# Side-chain changes in a nanobody designed against a Thorarchaeota HEAT repeat protein

The starting design was a 126-residue nanobody (VHH) directed at a HEAT repeat domain-containing protein from a Thorarchaeota archaeon.

Target sequence: MVDELLREIKSEDQQVVLNAIDRLGILPDSDATSALTACLKDPRYMVRLFAAVQLGERKDPSAIPSLIESLHDSSLFVRQTAAGALENIGGPKALAAVKKAEAEGLLLDELPDGIILGPV

Starting nanobody: QVQLVESGGGLVQAGGSLRLSCAASGRNIRFYPMGWFRQAQGKEREFVATIILRNVLAYYTNSVKGRFTISRDDATNTVYLQMNSLKPEDTAIYYCAAAEDPDEYSVSRPEGYDYWGQGTQVTVSS

The predicted pose of the binder on its target:
Amino acid sequence: MVDELLREIKSEDQQVVLNAIDRLGILPDSDATSALTACLKDPRYMVRLFAAVQLGERKDPSAIPSLIESLHDSSLFVRQTAAGALENIGGPKALAAVKKAEAEGLLLDELPDGIILGPV
Amino acid sequence: QVQLVESGGGLVQAGGSLRLSCAASGRNIRFYPMGWFRQAQGKEREFVATIILRNVLAYYTNSVKGRFTISRDDATNTVYLQMNSLKPEDTAIYYCAAAEDPDEYSVSRPEGYDYWGQGTQVTVSS
């Protein structure tokens, strides 16, 4: 139920929250996008990261403004995940925002010590 | 609480391939960043690869990029390291590790990981 999931995303137990985010991602209700968008503000980066993935998979354009904000997230992991989500949703505003974030150096694929983003 | 058991190591000639597996029990690894580290004789444990989220984010040390691929199967609670084009320099004990909450600065460091396997030996002969 959406109401139960809305309570679970406020849990202090990260695994409870991440499991609820997975459930919200596949829930057919349109209110799930609003709940997932709220998770993009969670102080825990894993919660923000899981939410960005699910928003991209849902392909709901209403999430685009919030995902654009996530391109400036403090976590590199969240920034890169938000970019992938925006590309998955698509559209000129989403794609332009990703290109701008890349040009600003927000989506670096090489870290110090020779650590680089690669295929999964 | 989390137990990690590596397998798939062995002796292989240079240019060959191996696939390492890391079977996890105790907890669902879906919610953990997972990594592979290696330790050659007389050296410190070094980062090889990490997968932050299935099908989304993975990072590699530069010397293995293009040759190694990390993956995970949440249904079997298992992490894999596909190692292609193996070189003698890849000879080491390979360790699987799980982290509760690493960031981009700790994800490549052993101190960023909370649970460790016992390791599996990979030996690459020329």

Numbering is sequential along each chain and follows no antibody scheme. All structures and effects below were computed by a prediction model, not measured, and real binding may differ.

CDR1 lay against the target's helices, with its R30 forming a salt bridge to target D22 and its F31 resting on target Q15, L18, N19 and F50. CDR2 covered a hydrophobic patch around target L49, F50, V53 and F77. Binder A58 and Y60 made backbone hydrogen bonds to G118 and I116 in the target's C-terminal segment, while CDR3 reached target Y45, F77, L111 and I115.

Every change was made in the binder, and each variant was compared with its parent, the best design up to that point.

## 1. R27Y/Y32P/P102D

This variant was predicted to be severely damaging. In CDR1, Y27 lost the marginal contact that arginine had made with target Q15, and P32 could not supply tyrosine's hydrogen bond to the same residue. In CDR3, D102 lay against target Q14 and M46 but lacked proline's backbone hydrogen bond to target Y45. Losses in both loops may have contributed. The starting design remained the parent.

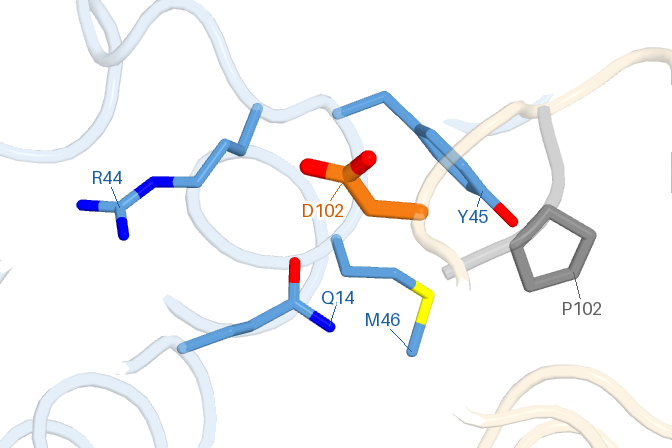
P102D near target Q14, Y45 and M46, with the old binder laid onto the new pose; the old side chain is gray, the new one orange and target residues blue. Throughout, dashed lines are the polar contacts of just the one model drawn; the text goes by what most predictions agree on, which may be fewer bonds.

## 2. P102V/E104W

These CDR3 changes were expected to reduce affinity. V102 preserved the backbone hydrogen bond to target Y45, and W104 added target P112 to glutamate's contacts with F77 and L111. Elsewhere, however, binder P33, Y59 and Y60 lost contact with target M46, I116 and P119, respectively. The bulky indole may have gained local contact at the expense of the wider fit. The pair was not kept.

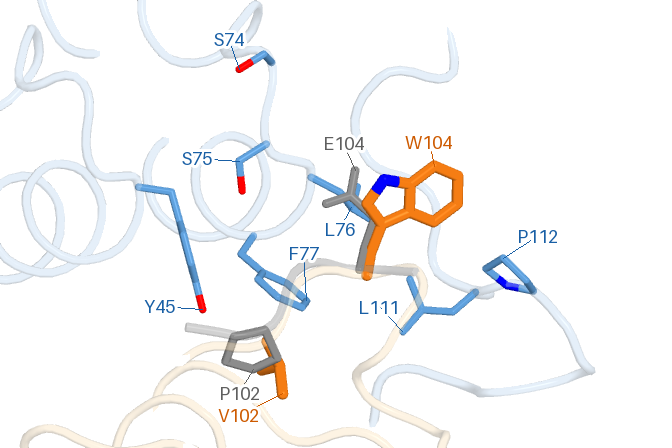
E104W and P102V with target Y45, F77, L111 and P112.

## 3. F31K/P33Y/Y59F

A large reduction in affinity was expected from this combination. In CDR1, K31 retained phenylalanine's neighbors and hydrogen-bonded to target N19, while Y33 kept target M46 and added a hydrogen bond to Y45. In CDR2, F59 held tyrosine's contacts except target I116. Despite the new bonds, placing a charge beside target L18 and F50 may have been costly, and binder Y32 lost its bond to target Q15. The parent was unchanged.

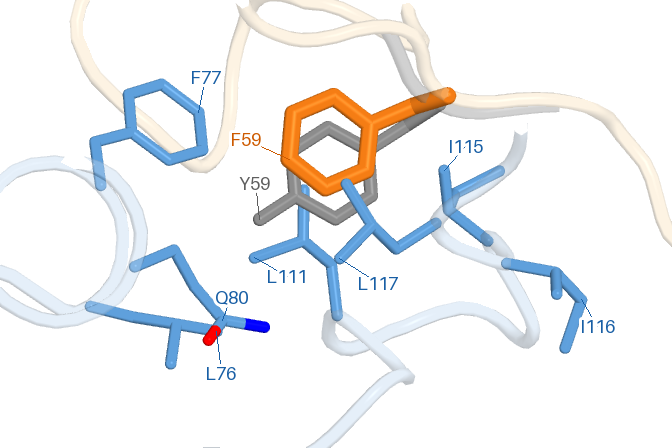
Y59F among target F77, L111, I115, I116 and L117.

## 4. L53P/P102V

This pair was predicted to be advantageous. In CDR2, leucine had touched target L49, F50 and V53, whereas proline sat against M46 and F50. Neighboring binder R54 gained a salt bridge to target D22 and contacts with target F50 and V53, suggesting that proline reshaped the loop. V102 again kept the backbone bond to target Y45. Neither change was tested alone, and both entered the new parent.

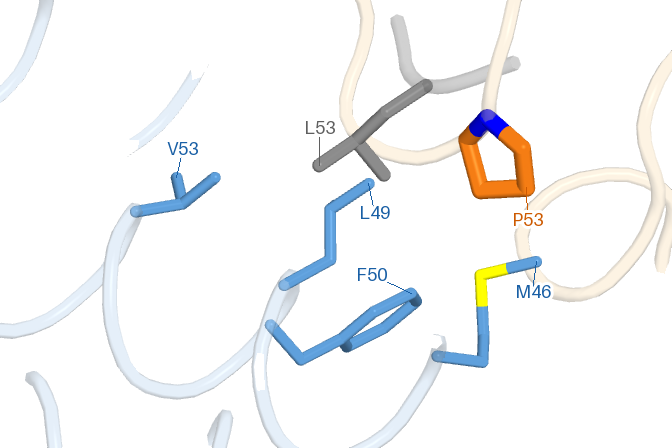
L53P beside target M46, L49, F50 and V53.

## 5. V107L/S108G

Together, these CDR3 changes were expected to enhance affinity. The parent's valine had only grazed target F77 and L111, but the longer leucine settled against F77. Glycine gave up most of serine's contact with target I115, and binder A58 regained target V120. Better hydrophobic reach at 107, more room at 108, or both could account for the gain. The variant became the parent.

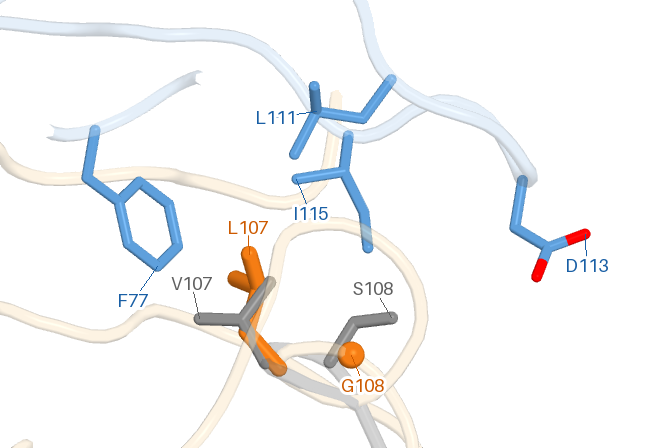
V107L and S108G near target F77, L111 and I115.

## 6. I52L/R54G

The two CDR2 changes were predicted to be tolerated, with little net effect. L52 contacted target F77 as isoleucine had. Glycine removed arginine's salt bridges to target D22 and E57 and most of its contact with target F50 and V53, while binder R30 picked up F50. The salt bridges may have been worth little, as exposed ion pairs often are, or their loss may have been offset. The parent was retained.

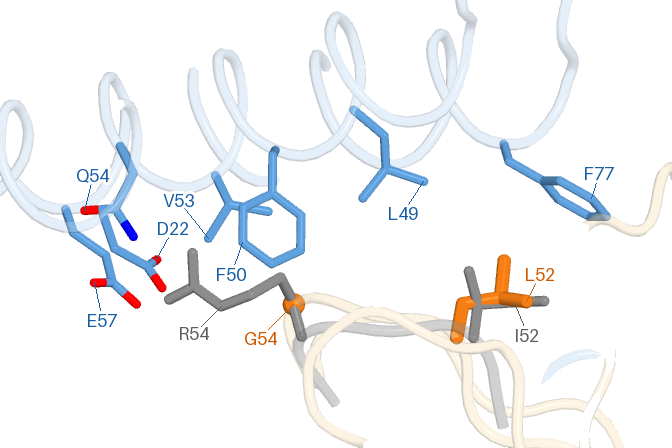
R54G and I52L with target D22, F50, V53, E57 and F77.

## 7. L57P/A58S

This CDR2 variant was predicted to be highly damaging. Leucine had rested against target F77, Q80 and L117; proline lost F77 and only skimmed the others. S58 kept the backbone bond to target G118 but lost alanine's contact with V120, and binder Y60 let go of target P119. Losing a hydrophobic side chain and constraining the backbone beside the strand pairing plausibly loosened this region. Both changes were dropped.

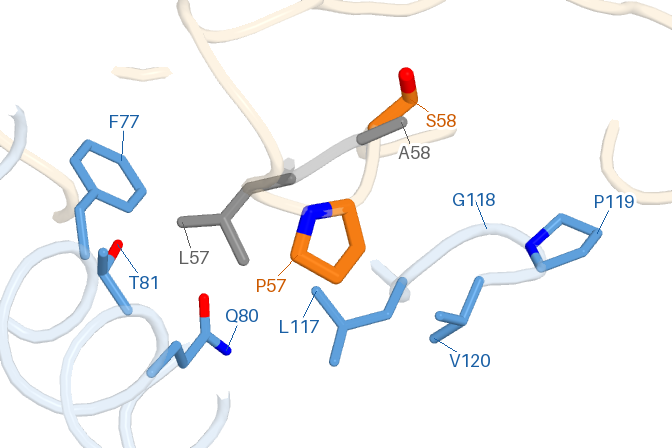
L57P and A58S near target F77, Q80, L117, G118 and V120.

## 8. P53V/R54L/Y59E

Affinity was expected to fall sharply with these CDR2 changes. The new valine touched target L49 and F50 instead of M46 and F50, and L54 kept only target V53, without arginine's salt bridges. E59 lost tyrosine's contacts with target I115 and L117 and approached the like-charged target D109. The binder's pose shifted. A carboxylate in this hydrophobic site was a likely liability, though not an isolated one. The parent stood.

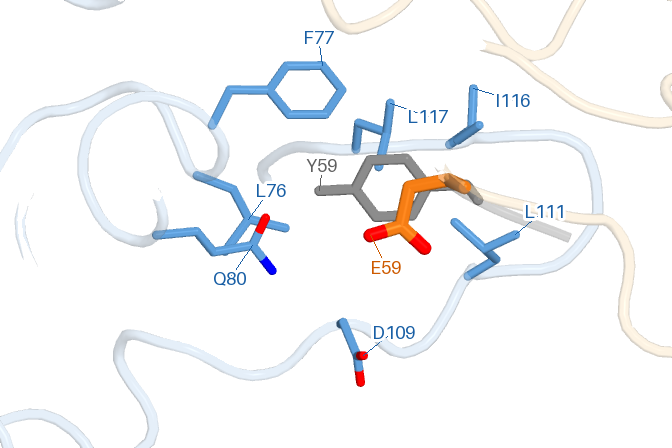
Y59E near target F77, D109, L111, I116 and L117.

## 9. I52L/Y59F/D101E

An enhancement of affinity was expected for this variant. L52 stayed on target F77, and F59 kept tyrosine's contacts with target F77, L111, I115 and L117, so the hydroxyl appeared dispensable. In CDR3, E101 still leaned on target Y45 but lacked aspartate's hydrogen bond to it. Binder V56 gained target L49 and T81. Closer hydrophobic packing in CDR2 may explain the result, although no single change could be credited. All three were carried forward.

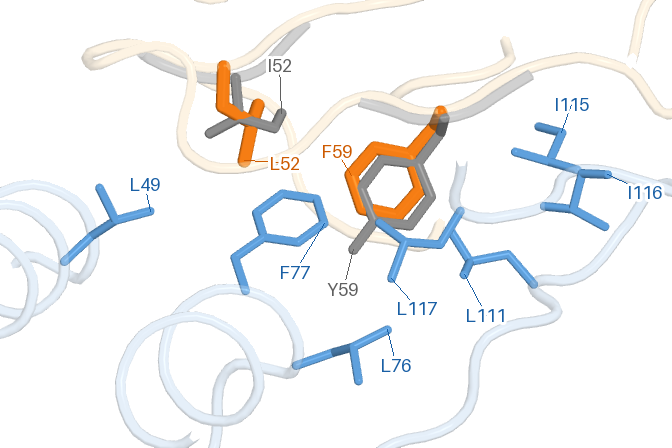
Y59F and I52L with target L49, F77, L111, I115 and L117.

## 10. P53R/G108Y

These changes were predicted to be strongly damaging. In CDR2, R53 gave up proline's contact with target M46, formed a salt bridge to target D22 and lay across target L49, F50 and V53. Binder R54 lost D22, F50 and V53, so one arginine largely displaced the other. In CDR3, Y108 pressed against target I115, which glycine had scarcely reached. An altered CDR2 shape or bulk at 108 may have been responsible. Neither change was adopted.

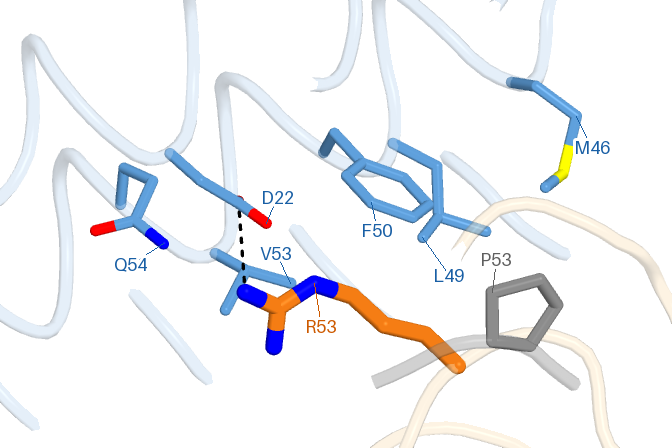
P53R with target D22, L49, F50 and V53.

## 11. R30L/F59N/D103E

A steep loss of affinity was expected here. In CDR1, leucine lost arginine's hydrogen bond to target N19 and salt bridge to D22, with nothing stable in their place. The small, polar N59 kept only target L117 from the hydrophobic cluster that phenylalanine had filled. In CDR3, residue 103 stayed peripheral, brushing target Y45 instead of F77. The losses at 30 and 59 were the likelier causes, and the parent was kept.

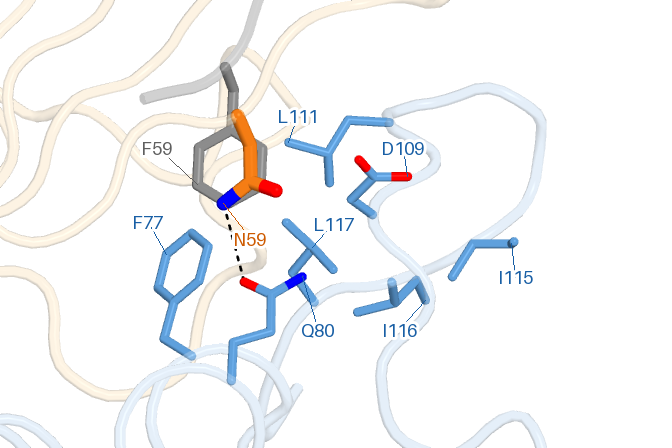
F59N among target F77, L111, I115 and L117.

## 12. Y105D/G108L

This CDR3 pair was predicted to be damaging. D105 lost tyrosine's faint contact with target P112. L108 made fuller contact with target I115 than glycine had, but binder E104 lost target L111 and binder Y60 no longer packed against target P119. As in variant 10, filling position 108 accompanied a poorer result, consistent with a preference for a small residue. The variant was set aside.

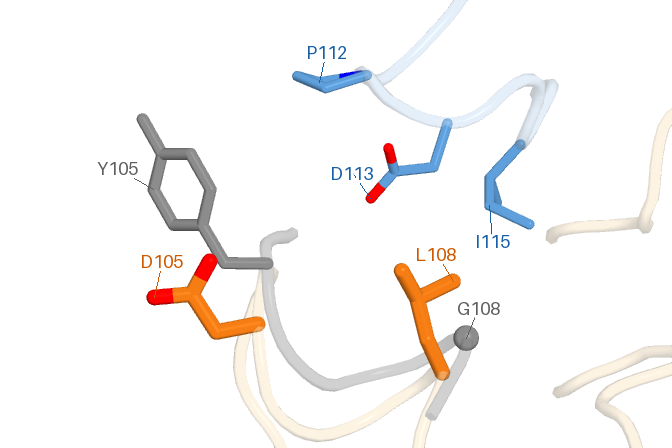
G108L and Y105D beside target P112, D113 and I115.

## 13. F31I/F59P

Replacing these two phenylalanines was expected to reduce affinity. In CDR1, I31 retained target L18 but lost Q15, N19 and F50. In CDR2, P59 retained target L117 but lost F77, L111 and I115. Both replacements were nonpolar, which suggested that at least one site needed the breadth of an aromatic ring as well as its hydrophobicity. The parent did not change.

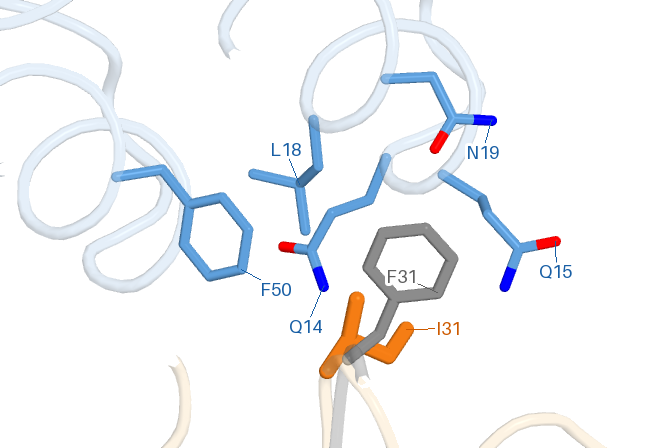
F31I with target Q15, L18, N19 and F50.

## 14. Y32W/D103E

Predicted affinity was essentially unchanged, and the pair appeared tolerated. In CDR1, tryptophan lost tyrosine's hydrogen bond to target Q15 and remained only loosely beside it. In CDR3, E103 grazed target F77 as aspartate had. The Q15 bond therefore seemed dispensable, although a new bond from binder E104 to the backbone of target L76 may have compensated. The parent was retained.

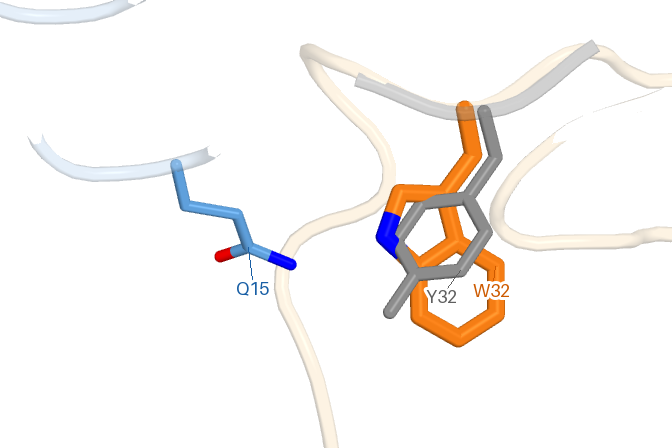
Y32W next to target Q15.

## 15. P33A/A58S

The prediction for this variant was a reduction in affinity. In CDR1, alanine lost proline's contact with target M46. In CDR2, S58 kept the backbone pairing with target G118 and added hydrogen bonds to the backbone of G118 and P119, but no longer touched V120. Binder Y60 lost target P119, as in variant 7, so serine may have disturbed its neighbor's interactions. The changes were discarded.

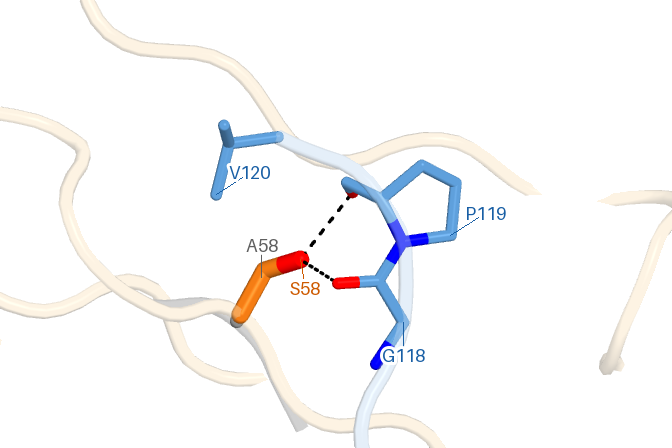
A58S alongside target G118, P119 and V120.

## 16. Y32F/F59Q

This combination was predicted to be very damaging. F32, lacking the hydroxyl, lost the hydrogen bond to target Q15. Q59 still reached target F77, L111 and I115 but lost L117, and binder V56 lost target V53 and T81. Because variant 14 had tolerated losing the Q15 bond, the polar amide in the hydrophobic site at 59 was the more probable cause. The parent remained in place.

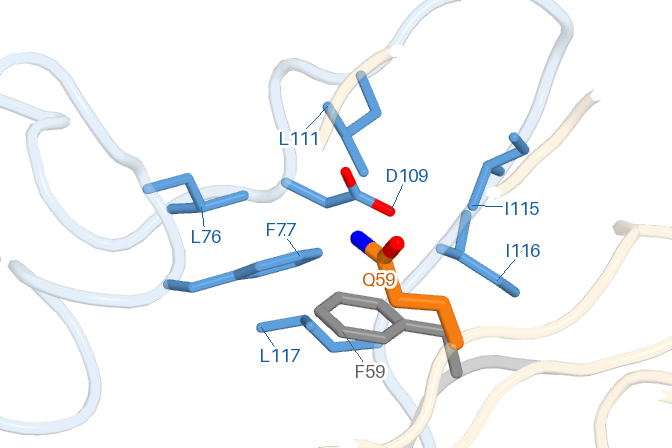
F59Q among target F77, L111, I115 and L117.

## 17. V102P/D103Y

These CDR3 changes were expected to reduce affinity. Proline lost valine's backbone hydrogen bond to target Y45 and only lightly contacted Y45 and M46. Y103 traded a marginal contact with target F77 for one with Y45. Proline had supported the bond in the starting design, so its loss probably reflected the surrounding loop rather than proline alone. The pair was not adopted.

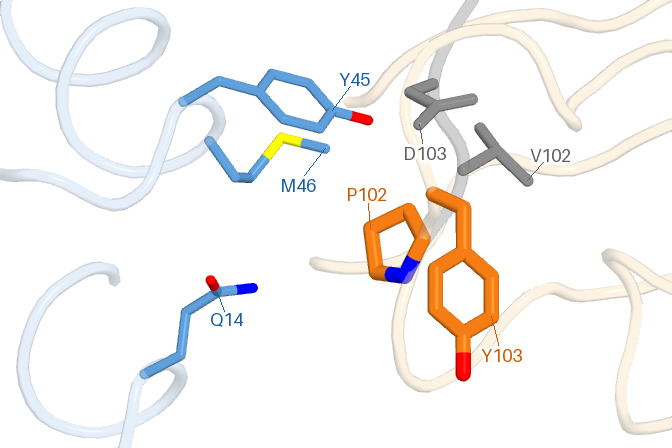
V102P and D103Y near target Q14, Y45 and M46, with the old binder laid onto the new pose.

## The resulting design

Variant 9 was the best overall, carrying I52L/L53P/Y59F/D101E/P102V/V107L/S108G relative to the start. It was expected to have much higher affinity than the starting design, and its interface was predicted with confidence.

Final nanobody: QVQLVESGGGLVQAGGSLRLSCAASGRNIRFYPMGWFRQAQGKEREFVATILPRNVLAFYTNSVKGRFTISRDDATNTVYLQMNSLKPEDTAIYYCAAAEEVDEYSLGRPEGYDYWGQGTQVTVSS

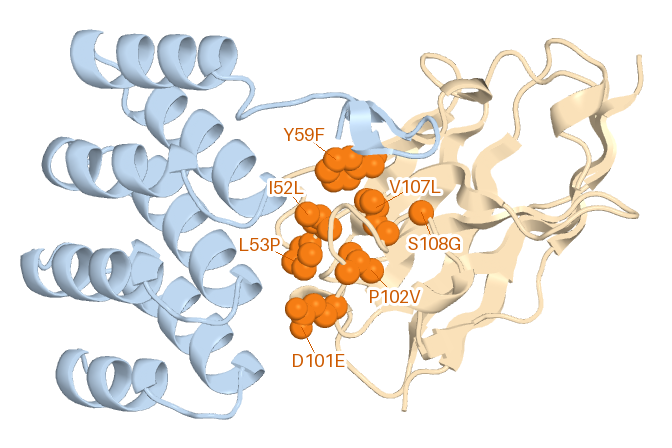
The final complex, with the target in pale blue, the binder in pale orange and side chains that differ from the start as orange spheres.

## What the predictions favored against this target

Because changes came in groups, these preferences are inferences. The most consistent was for an aromatic residue at binder position 59, against target F77, L111, I115 and L117. Phenylalanine or tyrosine served, whereas every variant with a charge, an amide or proline there fared worse.

Around that site, the predictions favored aliphatic side chains at binder 52, 56, 57 and 107, with A58 and Y60 pairing along the backbone of the target's C-terminal segment. On the helical face, they favored binder F31 against target L18 and F50, prolines at binder 33 and 53 near target M46, and binder R30 facing target N19 and D22. In CDR3, they favored preserving the backbone bond from 102 to target Y45 and keeping 108 small.

Binder R54's salt bridges and Y32's hydrogen bond could each be lost with little predicted net cost. The predictions argued against proline at binder 57, serine at 58, lysine at 31, bulk at 104 or 108, and a negative charge near target D109. Extra hydrogen bonds did not rescue variants that gave up hydrophobic fit.